The binder covers a mostly helical surface of its target, a tail fiber assembly protein, where aromatic and aliphatic side chains lie among charged ones and a few loop residues complete the site. The binder is an antibody Fv, with a heavy chain (HC) and a light chain (LC). All structures and binding outcomes here are computed predictions, not measured in a laboratory.

Target sequence: MVDGALVDAADYSRFYIDAVGVKHIEQHDETWQEIECGYSDVLIKDGSAWRLKTEKDVYQEQYKAVDDKRQSEYTQRVRPYLEEAEIKKHMGEQSEYDRLMDLAVQEREKIQTENPWPTPPTK

Starting design: VH: EVQLVQSGAEVKKPGASVKVSCEASGYSFTEGAMNWVRQATGQGPEWMGWMHPLLDETGYAQKFQGRVTLTGDTSISTAYMELSSLRSEDTAVYYCARGGKEDRERGGGPFDLWGRGTLVTVSS VL: DIVMTQSPSILSASVGDRVTITCRASQTYVFELAWYQQKPAEAPKLLIYKIPKLQSGVPSRFSGSGSGTEFTLTISSLQPDDFGIYYCQQSNETPSNFGQGTKVEIK

Modelled complex:
């Protein structure tokens, strides 16, 4: 559906894009950007303007999602070992410090295996 | 077969700029970040920054921020390092380097593949 | 920034010696530490990455150990080909800094 009306979107190759990214056949607001695209084309906002979403954009979004997930997991699953290790170091318990640091490394590697980076798009 | 091929040695005057190229061969240039490392005679390597041709991300060591520009041309699988406002202390061998299989997507080491280096000499 | 400090700066050794080089991080919690060997007029060669992992093609006499802020590279029996300069590098975060180097030379 375009502009709230039932239309055959396959008949159109040009749309006016409103402030929230909805495609319209007619320009109801002079500020709407005109884009040559198909109805099913996915758009992305790049700065103040709309453009076609590419495989590169998808890759960048997937990469950021994995990176955010890894950082969240490091905070939840690795930091507790680091905090305990620091306490053991201050108590002079070197053997426990070493054990906890090894656990921290192992957990970090497990998180990375569980959350692999996305495959880059082919050229 | 897998290699990084760098441009030849450069001699520059203070205040000039230099642009060093690094062509990736035998692997996909766009699959990972390219890093740049320099090494002055008798000193340890110094990491300068990274550029990822698909993520459109760059990162620079603060020491070089404002003077270094890292770019890439995916059509010829080539990375570039441009350093401006050259000084005599910029005399060094400049390397491009790539992360290992598990580390290619982000800047920083470890680096399992290095170019042969490009000597840049800055003298008046 | 994480500063990496190596010791000793110069190490004189004989073929067959067991050699140990130390790298210390300025911050607690370096998880990814690598070691490189550099010969004159060559780029550094990766030996050890994400301690203790050995890079493919590197002889098993090389080993890495350590955790937290203190790391070592050990050569169990020094060979003639092992003389050169060794560097550590942290890859926890950018800038991905190197140590200042340890020269291993013939005694």
């Amino acid at each position: 559906m375009v502009d709230g009306a039932l239309v055959d979107a396959a008949d159109y190759s040009r749309f006016y894009i409103d402030a929230v990214g909805v495609k319209h056949i007619e320009q109801h607001d002079e500020t709407w950007q005109e884009i040559e695209c198909g109805y099913s084309d996915v758009l992305i906002k790049d700065g103040s303007a709309w453009r076609l979403k590419t495989e590169k954009d998808v890759y960048q979004e997937q990469y950021k999602a994995v990176d955010d997930k890894r950082q969240s997991e490091y905070t939840q699953r690795v930091r507790p070992y680091l905090e305990e290790a620091e306490i053991k170091k201050h108590m002079g318990e070197q053997s426990e410090y070493d054990r906890l640091m090894d656990l921290a490394v192992q957990e970090r590697e497990k998180i990375q295996t569980e959350n692999p980076w996305p495959t880059p798009p082919t050229k | 077969e897998v290699q990084l091929v760098q441009s030849g040695a450069e001699v520059k005057k203070p205040g000039a700029s230099v642009k060093v190229s690094c062509e990736a061969s035998g692997y996909s240039f766009t699959e990972g970040a390219m890093n740049w490392v320099r090494q002055a005679t008798g000193q340890g390597p110094e990491w300068m920054g990274w550029m990822h041709p698909l993520l459109d991300e760059t990162g620079y060591a603060q020491k070089f921020q404002g003077r270094v520009t890292l770019t890439g041309d995916t059509s010829i699988s080539t990375a570039y390092m441009e350093l401006s406002s050259l000084r005599s202390e910029d005399t060094a061998v400049y390397y491009c380097a790539r992360g290992g299989k598990e580390d290619r997507e982000r800047g920083g080491g470890p680096f399992d593949l290095w170019g042969r280096g490009t000597l840049v000499t800055v003298s008046s | 920034d994480i500063v990496m400090t190596q010791s000793p700066s110069i190490l004189s050794a004989s073929v067959g010696d067991r050699v140990t080089i130390t790298c210390r991080a300025s911050q607690t919690y370096v998880f990814e530490l690598a070691w490189y060997q550099q010969k004159p007029a060559e780029a550094p060669k990766l030996l050890i990455y994400k301690i203790p992992k050995l890079q493919s093609g590197v002889p098993s006499r090389f080993s890495g150990s350590g955790s937290g802020t203190e790391f070592t590279l050990t050569i169990s029996s020094l060979q003639p080909d092992d003389f050169g300069i060794y560097y550590c590098q942290q890859s926890n975060e950018t800038p991905s800094n190197f140590g200042q180097g340890t020269k291993v030379e013939i005694k």

Numbering is sequential along each chain, and residues without an HC or LC label belong to the target. Each mutant is compared with the parent sequence, the best design up to that point.

In CDR-L1, LC Y29 rests against L82 and M101 and hydrogen-bonds to E86 and the L82 backbone, while LC T28 makes no lasting contact. What happens with LC T28->S and LC Y29->V together?

Result: The mutant is strongly disfavored by the calculation and has no reliable bound position. Losing the tyrosine's contacts is a plausible cause, though the pair cannot separate the two effects.

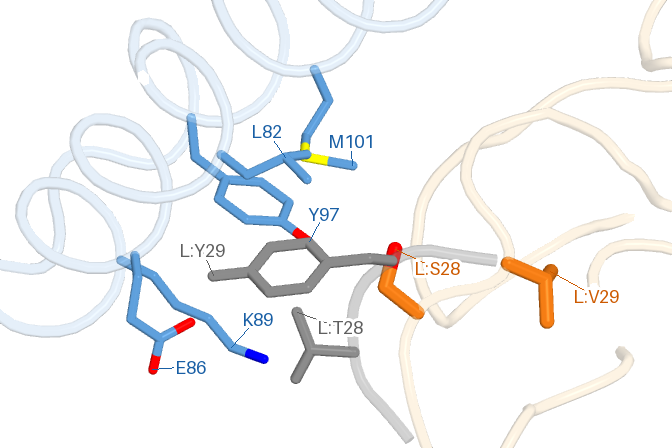
LC T28->S and LC Y29->V are overlaid on the parent's pose near L82, E86 and M101, with old side chains gray, new ones orange and target residues blue. Here and below, any dashes link polar atoms that lie close in one sampled model; the text counts only contacts that most of the models share.

What if LC Y29->T alone replaces the ring beside L82, E86 and M101 with a short side chain bearing a hydroxyl?

Result: It ranks lower, and its placement is uncertain. A hydroxyl without the tyrosine's reach and flat surface appears insufficient.

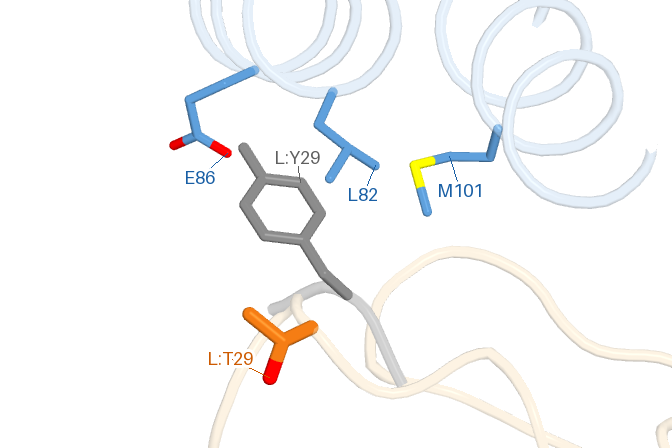
LC Y29->T is overlaid on the parent's pose beside L82, E86 and M101.

In CDR-H2, HC L55 nestles against Y59, Q60 and Y63, with a backbone hydrogen bond to Q60. How does HC L55->D fare?

Result: It is a far poorer predicted binder, with no dependable model of the complex. Burying a charge against two tyrosine rings is probably costly.

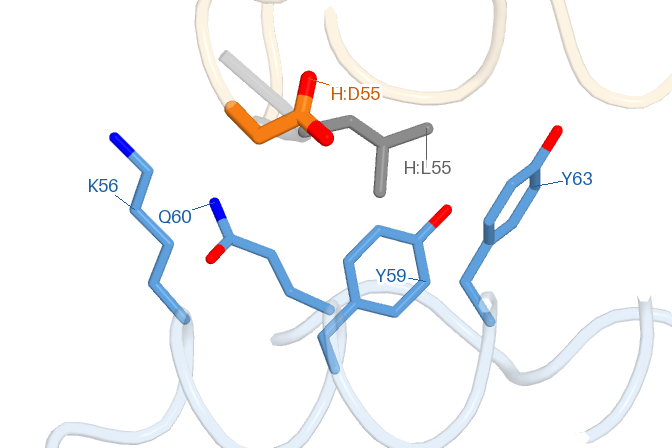
HC L55->D is superimposed on the parent's pose near Y59, Q60 and Y63.

HC L55->N puts a neutral amide where the leucine meets Y59, Q60 and Y63. How does that compare?

Result: This mutant comes out far behind in the prediction and cannot be placed with confidence. Charge therefore seems not to be the whole problem, and the patch likely prefers a nonpolar partner.

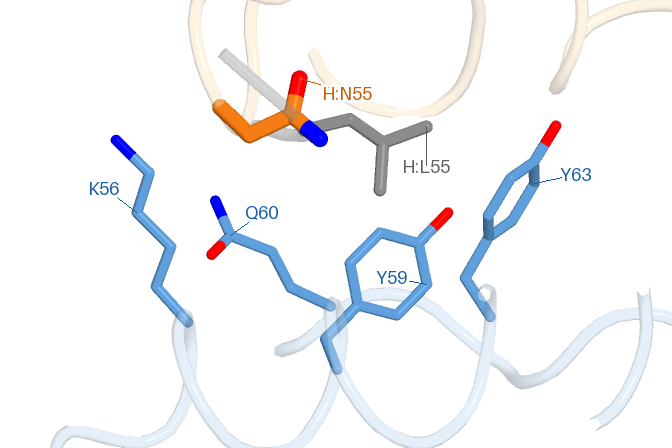
HC L55->N is superimposed on the parent's pose near Y59, Q60 and Y63.

Next door, HC D56 forms a salt bridge with K56 and a hydrogen bond with Q60. What does HC D56->S do?

Result: The mutation is predicted to weaken binding greatly, and no clear binding mode emerges. Serine is short and uncharged, so the loss of pairing with the lysine is a likely reason.

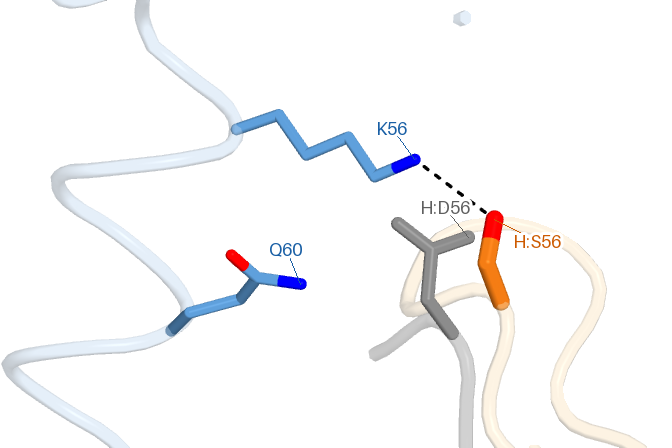
HC D56->S is shown with K56 and Q60.

LC Y29->R puts a long, positive side chain where the tyrosine touches L82, M101 and the acidic E86. Which way does the prediction move?

Result: The mutant ranks far lower, with no trustworthy pose. Any attraction to E86 apparently cannot make up for the ring.

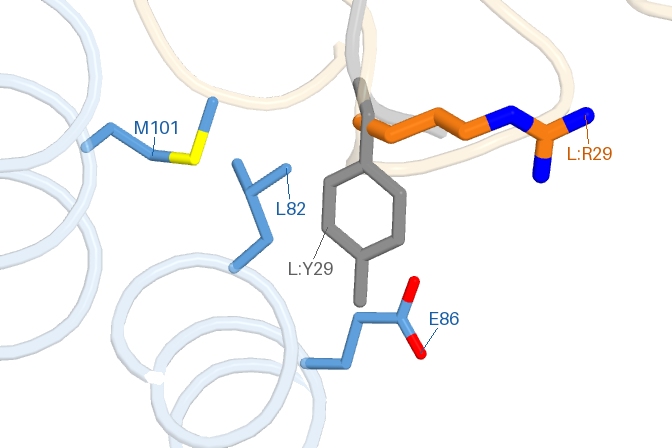
LC Y29->R is shown with L82, E86 and M101.

What about LC Y29->N, which offers those same neighbors a small amide able to hydrogen-bond?

Result: It is disfavored by the calculation, and its contacts remain unresolved. Taken with the other replacements, this suggests that the starting design relies on the tyrosine's combination of ring and hydroxyl.

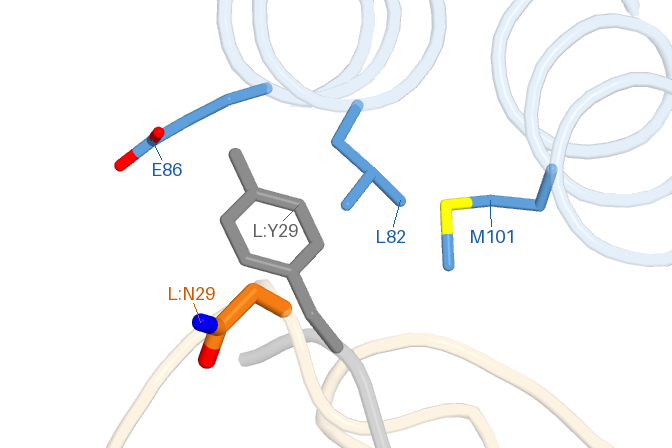
LC Y29->N appears beside L82, E86 and M101.

HC L55->W exchanges the leucine lying against Y59, Q60 and Y63 for a large aromatic group. How is it received?

Result: It comes out far behind in the prediction, without a settled position on the target. Tryptophan may be too bulky and rigid for the space.

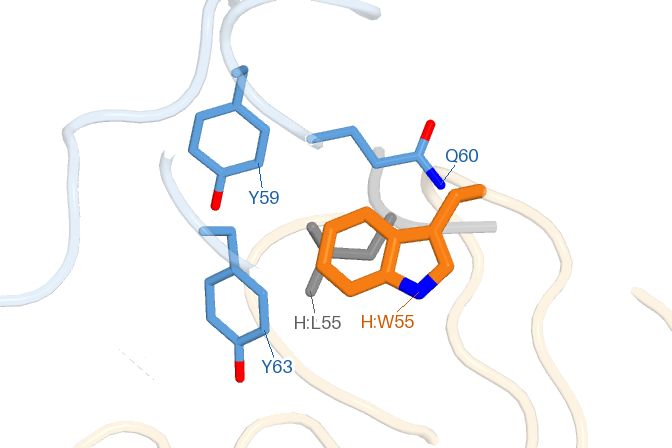
HC L55->W appears beside Y59, Q60 and Y63.

HC L55->M presents those same three residues with an unbranched, sulfur-containing side chain. What follows?

Result: The mutant is favored by the calculation and becomes the parent sequence. Methionine still touches Y59, Q60 and Y63, though without the backbone hydrogen bond, and probably fits because it is nonpolar, flexible and close to leucine in size. Elsewhere, HC H52 comes against Y59 and LC T28 hydrogen-bonds to E86, while HC D56 loses its bond to Q60 and LC Y29 lets go of E86 and M101.

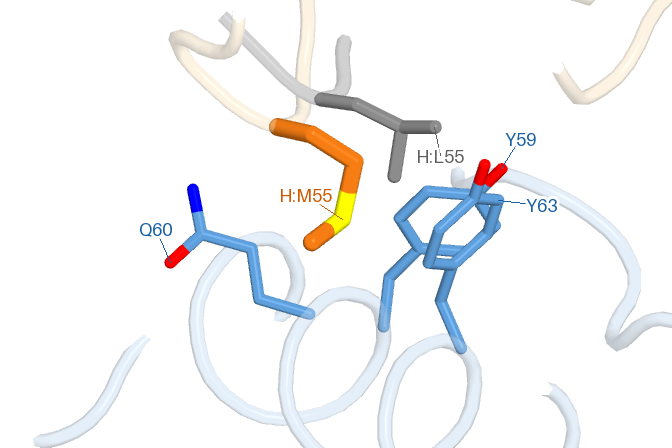
HC L55->M appears beside Y59, Q60 and Y63.

HC D56 still pairs with K56, whereas HC K101 in CDR-H3 has no regular partner on the target. What is the effect of HC D56->G with HC K101->G?

Result: The pair is predicted to weaken binding. Neither glycine holds a contact, although HC E102 gains a salt bridge with R70, contact with Q112 and a backbone hydrogen bond to W117. The lost K56 pairing or floppier loops may outweigh those gains, but neither mutation is tested alone.

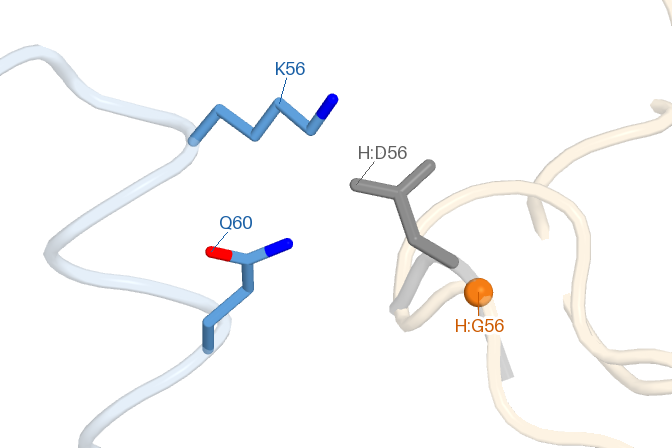
HC D56->G is shown with K56 and Q60.

In CDR-L1, LC F31 lies against L82, V105 and R108. How does LC F31->L change things?

Result: It gives a better predicted binder and is carried forward. Leucine keeps all three neighbors and adds A104, suggesting that a smaller branched side chain settles more snugly against the helices. LC E32 now leans on R108, and LC N92 gains a backbone hydrogen bond to it. The gain comes despite HC L54 and HC D56 losing K56, and LC T28 losing its bond to E86.

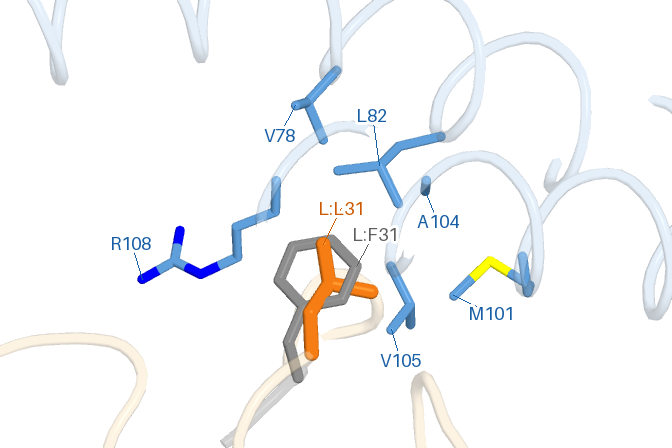
LC F31->L is shown among L82, A104, V105 and R108.

HC M55 touches Y59, Q60 and Y63, and LC N92 in CDR-L3 has that backbone bond to R108. Where does HC M55->L combined with LC N92->E land?

Result: It ranks far lower. The leucine keeps the methionine's neighbors, LC E92 forms a salt bridge with R108, and CDR-H2 regains contacts with K56 and Q60. However, HC H52 loses Y59, and LC E32 no longer leans on R108. Two glutamates may compete for one arginine, though the drop cannot be assigned to either mutation.

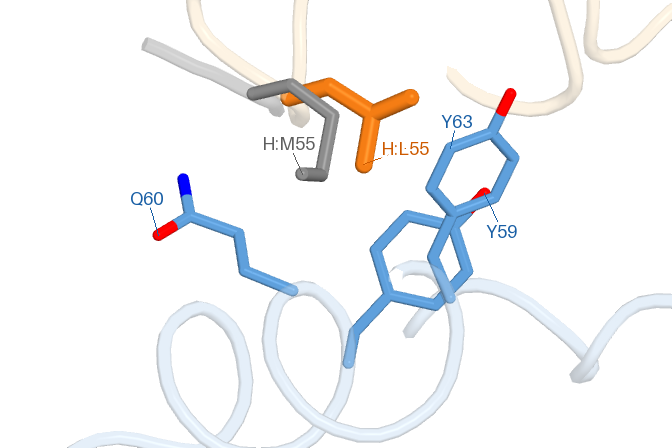
HC M55->L is shown with Y59, Q60 and Y63.

In CDR-H3, HC E105 lies against Y63 and W117 and has a backbone hydrogen bond to Y63. What comes of HC E105->L?

Result: The mutant is a poorer predicted binder. Leucine makes the same contacts, so these do not explain the drop. Changes elsewhere might: HC D56 recovers K56, but the hydrogen bonds from HC H52 to Y59 and LC N92 to R108 disappear, as does the contact of HC R106 with W117.

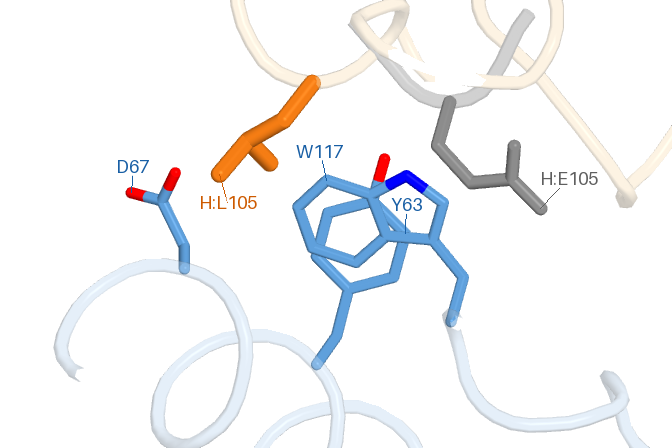
HC E105->L is shown near Y63, D67 and W117, with the parent overlaid on the mutant's pose.

LC L31 touches L82, A104, V105 and R108, while LC E32 lies along R108, forms a salt bridge with it and hydrogen-bonds to Q112. How do LC L31->I and LC E32->Y fare together?

Result: They come out behind in the prediction. Isoleucine keeps only V105, tyrosine touches R108 without either polar interaction, and LC N92 loses its bond to R108. Both the altered branching and the missing charge could contribute.

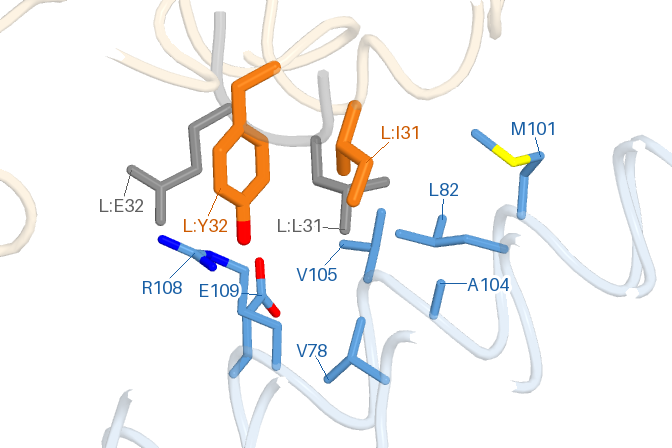
LC L31->I and LC E32->Y are shown among L82, A104, V105 and R108.

With HC M55 against Y59, Q60 and Y63, and HC E105 against Y63 and W117, what do HC M55->L and HC E105->P do together?

Result: The mutant ranks higher and becomes the parent sequence. Both new residues keep those neighbors, though proline lacks the backbone hydrogen bond to Y63. Proline may stiffen CDR-H3 in a suitable shape while laying its ring against the aromatics, but no single mutant confirms this.

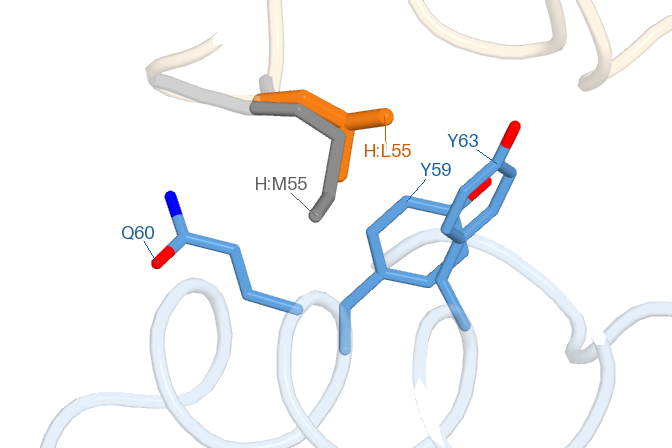
HC M55->L is shown with Y59, Q60 and Y63.

HC E57 in CDR-H2 has no persistent contact with the target. Does reversing its charge with HC E57->K matter?

Result: The prediction is essentially unchanged, and the mutation is not kept. The lysine also stays clear of the target, which probably explains the indifference. Elsewhere, HC D56 gains a hydrogen bond to Q60, and HC R106 moves near the similarly charged R108.

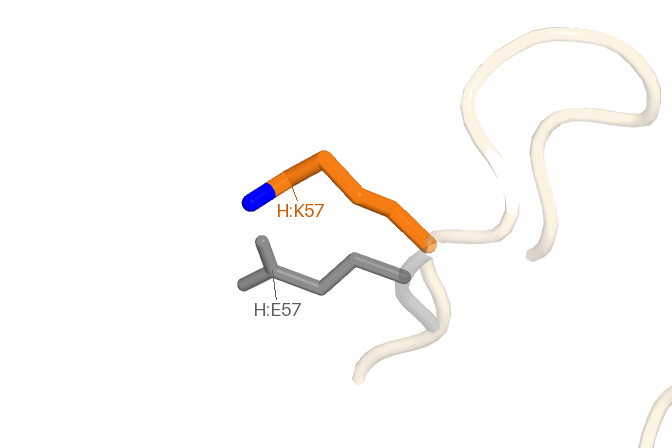
HC E57->K is shown with no target residue near enough to draw.

The best design overall is the mutant made by HC M55->L and HC E105->P. Since HC position 55 is back to leucine, it differs from the start only by LC F31->L and HC E105->P. It ranks far higher than the start, with moderate confidence in its predicted interface.

Final design: VH: EVQLVQSGAEVKKPGASVKVSCEASGYSFTEGAMNWVRQATGQGPEWMGWMHPLLDETGYAQKFQGRVTLTGDTSISTAYMELSSLRSEDTAVYYCARGGKEDRPRGGGPFDLWGRGTLVTVSS VL: DIVMTQSPSILSASVGDRVTITCRASQTYVLELAWYQQKPAEAPKLLIYKIPKLQSGVPSRFSGSGSGTEFTLTISSLQPDDFGIYYCQQSNETPSNFGQGTKVEIK

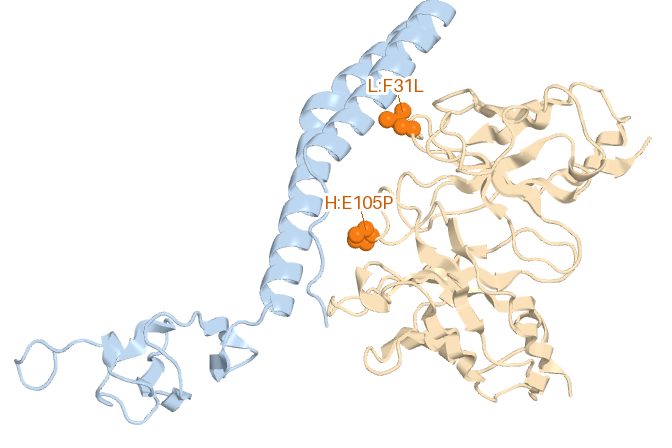
The final complex shows the target in pale blue and the binder in pale orange, with side chains that differ from the start as orange spheres.

On the target's aromatic patch, the predictions favor a medium-sized nonpolar side chain, leucine or methionine, at HC 55 against Y59, Q60 and Y63, with HC H52 and HC L54 also meeting Y59. The best design places proline at HC 105 against Y63 and W117, although that choice is tested only in a pair. On the patch of L82, A104 and V105, leucine is favored over phenylalanine at LC 31.

Around these contacts, the favored model pairs opposite charges: HC D56 with K56, HC D103 with R70, LC E32 with R108 and LC K53 with E109. Of these, only HC D56 is probed by a single mutation. The predictions also favor keeping tyrosine at LC 29, although that evidence comes from the starting design and it is not among the final steady contacts.

The calculations argue against small polar or very bulky residues at HC 55, serine at HC 56, leucine at HC 105, and small or positive residues at LC 29. They also disfavor the tested pairs that remove the acid at HC 56 or LC 32, or add one at LC 92, where even a new salt bridge leaves a poorer predicted binder.